The surface covered by this nanobody lay across a short strand, several helices and their connecting loops on a GDSL-type esterase/lipase family protein from Clostridium ljungdahlii. All structures and outcomes described here were computed rather than measured.

Target sequence: MFRDSLTDIGQWNELLNNPYILNRGISGDNTSGALNRLSEVIKLKPRKIFIMIGINDIGKGLSTNEITKNYSKILGRIKKDLPNTIIYVESVLPINKDLFKTNTSEKQIIDLNISLNKLCKSLSVQYIDLYHLFTLPNENKLSYKYTVSGLHINGDGYRVWRDALKPYLQ

Starting nanobody: QVQLQESGGGLVQPGGSLRLSCAASGDISSLTQSGWYRQSPGKQRELVATILSSGGTVHVYSVKGRFTISRENAKNAWYLQMNSLKPEDTGVYYCHAAQAGQPASWGQGTQVTVSS

The predicted pose of the binder on its target:
């Protein structure tokens, strides 16, 4: 499992110029969908797995606890079936509600990221804080520099994302 | 909540070097980012470089190869070594700390001026 809807748009294998990055993201992906497709990812025996999912779970009304439980199942299964695979969980990105009309709150994203950071620590899984790379200073809002829609990341935002992942892609 | 204090700013000629220091008031082991932003006159504050919790570093393109960020956990501090400075590097530099569930923490800023 490599991407949610935000990750899919970026075509990461071309952007990172790395042929070992597999694009298995689906637009509108959530933790239940990731669990259902996990067997296909495991069969590929990847050396590294990068996971960013959760914004669509929040949009469908799942609580932080429900999303975290699904993450625990995903991470637990990968650790069991692929013990040599390095797992990276990326924080869910902020949104800009001035631009993106949604019932999702900034607090729901923050609460999920707290829970994911804690879960990753407990499982010895690496957590990558992308959230704070994309916020406006002193706000919990996605910077206007990185978005037109208030949800989707523009080219400048993908460059920041690429640079943040580059240390982990050796 | 971590309190941050910058030092090491100043006036320097183009091509020169400066080393910025950020001292944190407490343990920095729980931070998810330890970094530097800058604000040029009339512009918004922008990322310069940061260290992620797993030790990976991020530098923006305009400073890559010229600036190096580093962190000393034992001293609760991180640093920005700035080489080959250009007039466009002029601005107020802020240290920045992030941790899950908290608003970001900022220093008061230190002025860096690269004479034209």
């Amino acid at each position: 499992m490599f991407r949610d809807s935000l990750t899919d748009i970026g075509q990461w294998n071309e952007l990172l110029n790395n042929p070992y990055i597999l694009n298995r993201g689906i637009s509108g992906d959530n933790t239940s969908g990731a669990l259902n497709r996990l067997s296909e990812v495991i069969k590929l025996k990847p050396r590294k797995i990068f996971i960013m999912i959760g914004i669509n779970d929040i949009g469908k009304g799942l609580s932080t606890n429900e999303i975290t439980k699904n993450y625990s199942k995903i991470l637990g299964r990968i650790k069991k079936d692929l013990p040599n695979t390095i797992i990276y969980v990326e924080s869910v990105l902020p949104i800009n509600k001035d631009l993106f009309k949604t019932n999702t709150s900034e607090k729901q994203i923050i609460d999920l990221n707290i829970s994911l950071n804690k879960l990753c620590k407990s499982l010895s899984v690496q957590y990558i804080d992308l959230y704070h790379l994309f916020t406006l200073p002193n706000e919990n809002k996605l910077s206007y520099k990185y978005t037109v829609s208030g949800l989707h990341i523009n080219g400048d935002g993908y460059r920041v994302w690429r640079d943040a992942l580059k240390p982990y892609l050796q | 909540q971590v309190q941050l204090q910058e030092s090491g700013g100043g006036l320097v000629q183009p091509g020169g070097s400066l080393r910025l220091s950020c001292a944190a008031s407490g343990d920095i082991s729980s931070l998810t980012q330890s970094g530097w932003y800058r604000q040029s006159p009339g512009k918004q504050r922008e990322l310069v470089a940061t260290i992620l919790s797993s030790g990976g570093t991020v530098h923006v393109y305009s400073v890559k190869g010229r600036f190096t960020i580093s962190r000393e956990n034992a001293k609760n501090a991180w640093y920005l070594q700035m080489n080959s400075l250009k007039p466009e590097d002029t601005g107020v530099y802020y240290c920045h700390a992030a941790q899950a569930g908290q608003p970001a923490s900022w220093g008061q800023g230190t002025q860096v001026t690269v004479s034209s």

Numbering runs sequentially along each chain, without an antibody numbering scheme. Substitutions and "positions" refer to the binder, and residues written like Y168 belong to the target unless stated otherwise.

The first step changed L to F at position 52 in CDR2, where leucine lay against the target's Y168. The variant was predicted to bind better and became the current lead. Phenylalanine reached I128, D129, L133 and A164 as well as Y168, suggesting that the broad ring filled a largely nonpolar hollow. The backbone of binder G56 gained a hydrogen bond to Y168, while binder S53 lost one to the Y127 backbone.

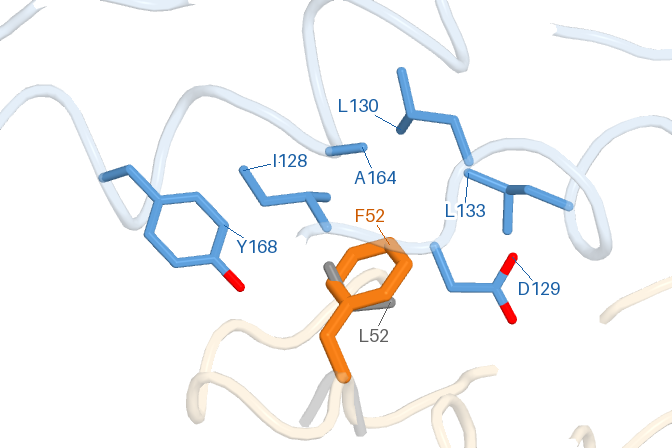
L to F at position 52 near I128, L133, A164 and Y168, with the old side chain gray, the new one orange and target residues blue. Dashes in these pictures mark polar contacts in a single prediction; the description keeps to bonds found in a majority of the models.

Next came A to L at position 98 in CDR3, where alanine rested on H132. This made for a far worse predicted binder, and the lead stood. No reliable complex emerged, perhaps because a space suited to a methyl group could not hold leucine.

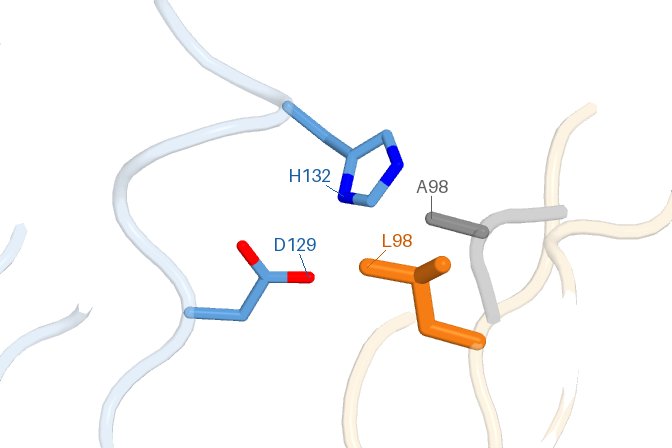
A to L at position 98, beside D129 and H132.

The third step combined S to W at position 30 in CDR1, which grazed K121, with F to N at position 52, which occupied the hollow. Together they sharply reduced predicted binding and were discarded. Tryptophan stayed peripheral. Asparagine hydrogen-bonded to Y168 but lost the ring's packing, and binder S54 lost its hold on Y168. Lost nonpolar contact was the likelier cause, though neither substitution was tested alone.

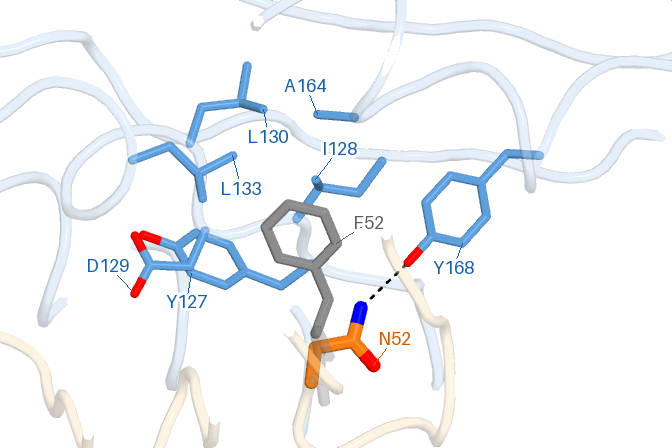
F to N at position 52, among I128, L133, A164 and Y168.

S to N at position 53 was then paired with Q to M at position 102. The CDR2 serine only brushed Y127, while the CDR3 glutamine's backbone hydrogen-bonded to H132. Predicted binding deteriorated, leaving the lead in place. Asparagine added nothing and methionine made no lasting contact, so the loop may have shifted away from H132.

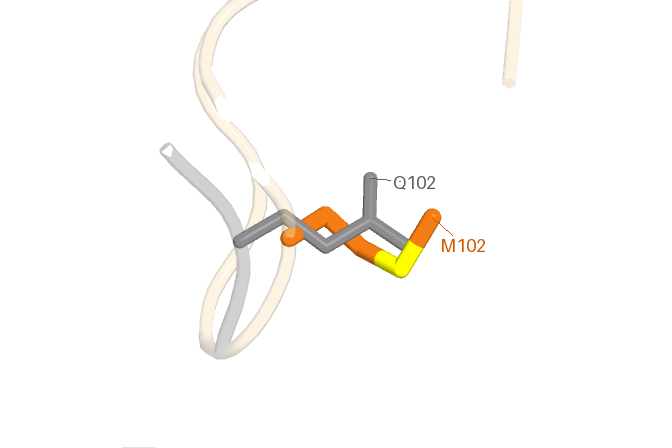
Q to M at position 102, with no target residue near enough to draw.

The fifth step introduced Q to N at position 33 in CDR1 and S to N at position 54 in CDR2. Glutamine touched D129 and hydrogen-bonded to its backbone; serine touched Q126 and Y168, bonding to the latter. The pair left the modelled binder about as sticky as before and was not adopted. Both asparagines preserved these contacts. A new hydrogen bond from position 54 to Q126 may have been offset by the loss of that between binder G56 and Y168.

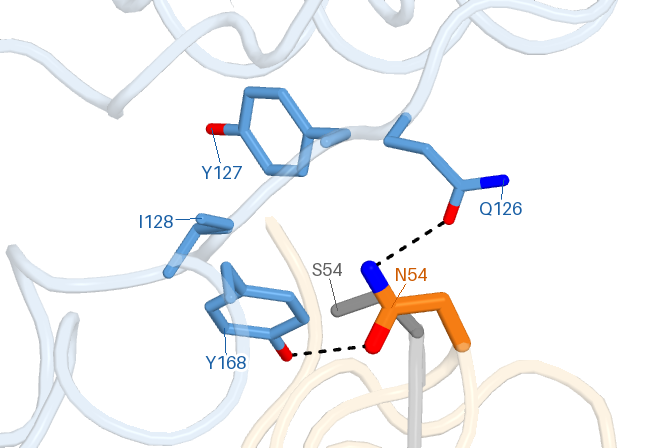
S to N at position 54, near Q126 and Y168.

G to V at position 101 followed, at a CDR3 glycine that skimmed I110 and I114. This variant was expected to bind far worse and was dropped. The model found no dependable pose. Although the neighbors were hydrophobic, the loop may have needed glycine's small size or backbone freedom.

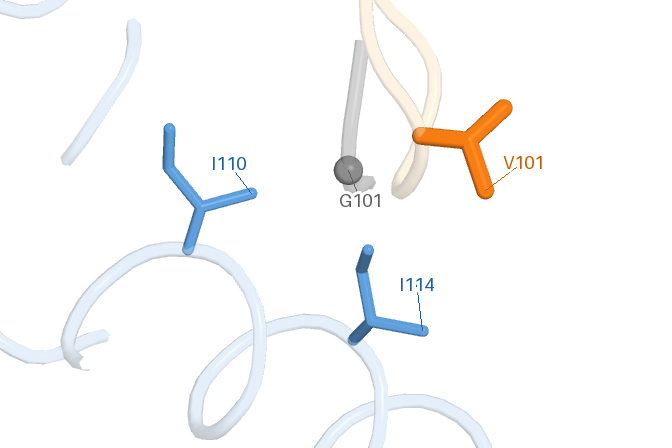
G to V at position 101, facing I110 and I114.

The seventh step made G to S at position 56 and T to L at position 57 in CDR2. The glycine backbone hydrogen-bonded to Y168, and threonine lay at the edge of P167. The result was a worse predicted binder, so the lead was retained. Serine touched Y168 without the hydrogen bond, leucine stayed marginal, and binder S54 no longer packed against Q126 or Y168, suggesting a disturbed turn.

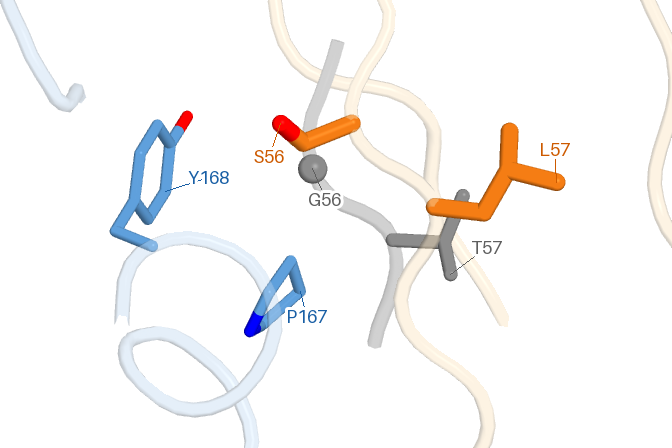
G to S at position 56 and T to L at position 57, beside P167 and Y168.

F to Y at position 52 added a hydroxyl to the ring lying among I128, D129, L133, A164 and Y168. It greatly reduced computed binding, and phenylalanine stayed. Tyrosine kept only I128 and Y168, while binder S54 lost Q126 and binder G56 lost its hydrogen bond. The hollow probably lacked room or a polar partner for the hydroxyl.

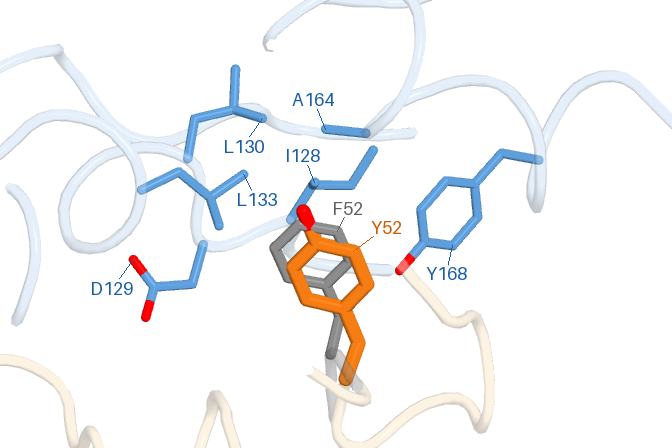
F to Y at position 52, among I128, D129, L133, A164 and Y168.

The ninth step joined Q to T at position 33, which bonded to the D129 backbone, with G to I at position 101, on the fringe of I110 and I114. Predicted binding deteriorated severely, and neither was kept. No credible pose remained. Isoleucine branches close to the backbone, as the earlier valine did, and could have sufficed to cause the loss, leaving threonine's effect unknown.

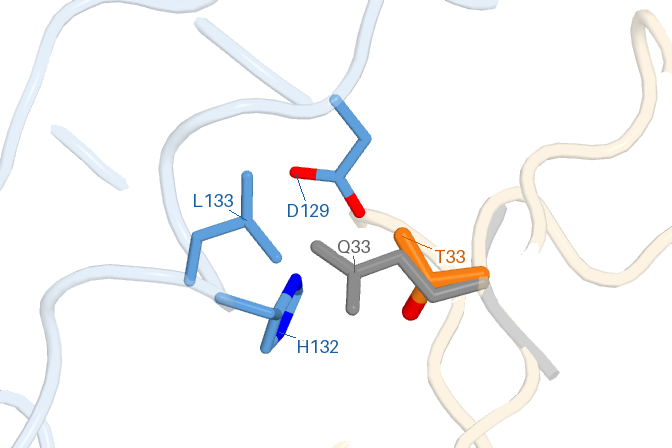
Q to T at position 33, near D129, H132 and L133.

Three substitutions followed: T to H at position 32, F to Y at position 52 and S to A at position 54. The CDR1 threonine touched Y127 and hydrogen-bonded to D129, phenylalanine filled the hollow, and serine bonded to Y168. The trio rendered the modelled binder far less sticky and was set aside. Its placement was uncertain. Tyrosine had already been costly alone, so the other two could not be judged.

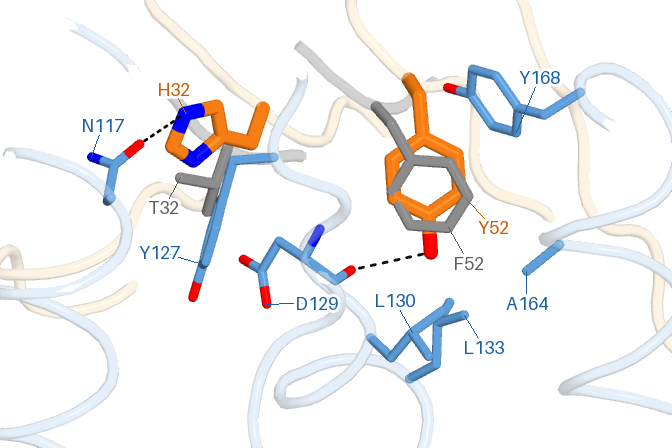
F to Y at position 52 and T to H at position 32, with Y127, D129, L133 and Y168.

The eleventh step paired T to S at position 32, which contacted Y127 and D129, with S to N at position 54, which contacted Q126 and Y168. The variant was predicted to bind worse, and the lead held. Serine kept D129 but lost Y127, while asparagine bonded to both its neighbors. Binder K64 gained a salt bridge to D163, but binder Q102 lost its bond to H132. Since the same asparagine had appeared in a neutral pair, suspicion fell on removing threonine's methyl group.

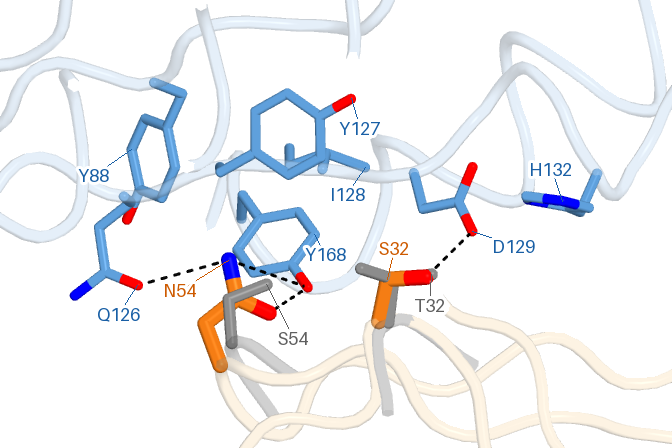
S to N at position 54 and T to S at position 32, near Q126, Y127, D129 and Y168.

Next, Q to N at position 33 accompanied T to K at position 57 and A to V at position 100. Glutamine engaged D129, threonine grazed P167, and the CDR3 alanine touched I114 and N117. These made for a better predicted binder, and all three entered the current lead. Valine added contacts with N113 and Y127, a plausible but unisolated source of the gain. Asparagine touched D129 without a hydrogen bond, and lysine remained peripheral. Binder T32 lost Y127, and binder G56 lost its bond to Y168, so neither contact appeared essential.

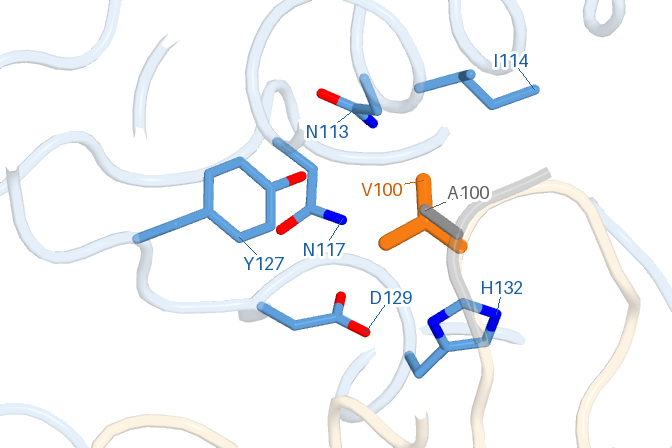
A to V at position 100, near N113, I114, N117 and Y127.

The thirteenth step made S to D at position 54, which touched and hydrogen-bonded to Y168, and Q to N at position 102, whose backbone bonded to H132. The pair boosted predicted binding and was carried into the lead. Both bonds survived, and aspartate also lay against Q126. Binder N33 now hydrogen-bonded to D129 rather than packing on it, and binder V58 reached P167. A slight reseating may have helped, though neither substitution could be credited alone.

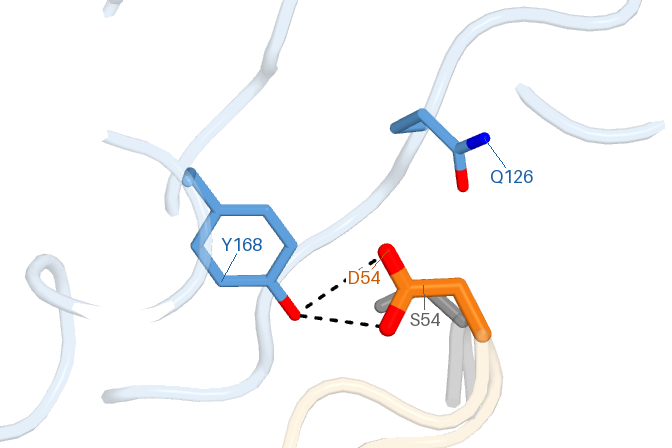
S to D at position 54, beside Q126 and Y168.

N to R at position 33 was then combined with A to L at position 98. Asparagine bonded to both the backbone and side chain of D129, and alanine rested on H132. Computed binding deteriorated steeply, so the lead was unchanged. No trustworthy pose was obtained. Leucine had done the same alone, obscuring whether arginine could pair with D129.

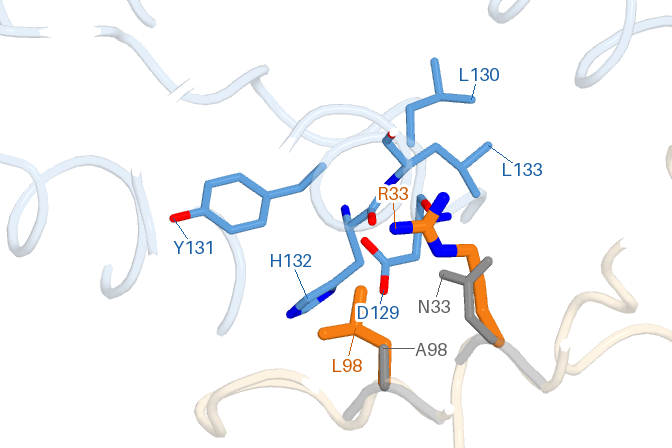
N to R at position 33 and A to L at position 98, laid onto the earlier design's pose near D129, H132 and L133.

The fifteenth step brought N to W at position 33, F to M at position 52 and V to L at position 100. The old residues respectively bonded to D129, filled the hollow and lay against N113, I114, N117 and Y127. The substitutions rendered the modelled binder far less sticky and were rejected. The complex could not be placed reliably, leaving crowding and loss of the ring as conjectures.

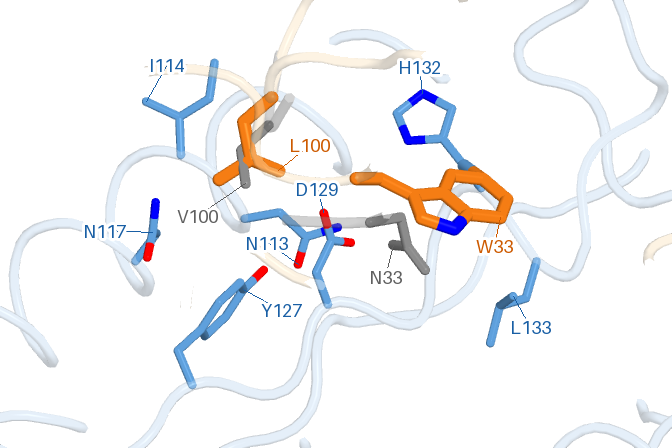
V to L at position 100 and N to W at position 33, near I114, N117, Y127 and D129.

The best design was therefore the lead from the thirteenth step, carrying binder residues N33, F52, D54, K57, V100 and N102. It was predicted to bind far better than the starting nanobody, with a confidently modelled interface.

Final nanobody: QVQLQESGGGLVQPGGSLRLSCAASGDISSLTNSGWYRQSPGKQRELVATIFSDGGKVHVYSVKGRFTISRENAKNAWYLQMNSLKPEDTGVYYCHAAQVGNPASWGQGTQVTVSS

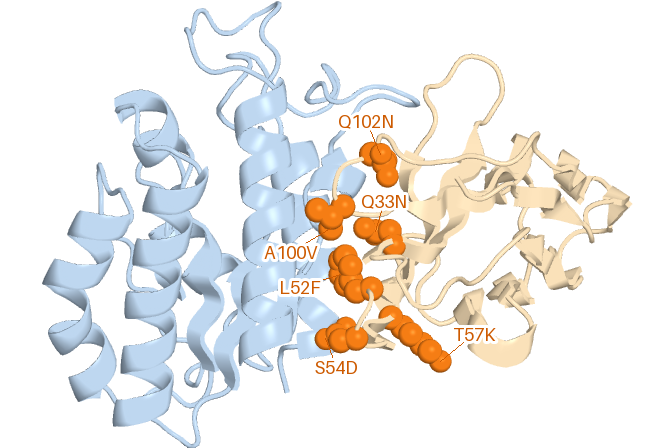
The final complex, with the target pale blue, the binder pale orange and side chains differing from the start as orange spheres.

The predictions favored, most clearly, phenylalanine at position 52 against the target's I128, L133, A164 and Y168. With less certainty, they favored valine at position 100 against I114 and Y127, threonine and asparagine at positions 32 and 33 for hydrogen bonds to D129, and a short polar residue such as aspartate at position 54 beside Q126 and Y168. The backbone at position 102 bonded to H132, while binder V58 and W106 supplied packing near A164 and P137, respectively. The predictions disfavored tyrosine and probably other polar groups at position 52, and added bulk in place of alanine at position 98 or glycine at position 101.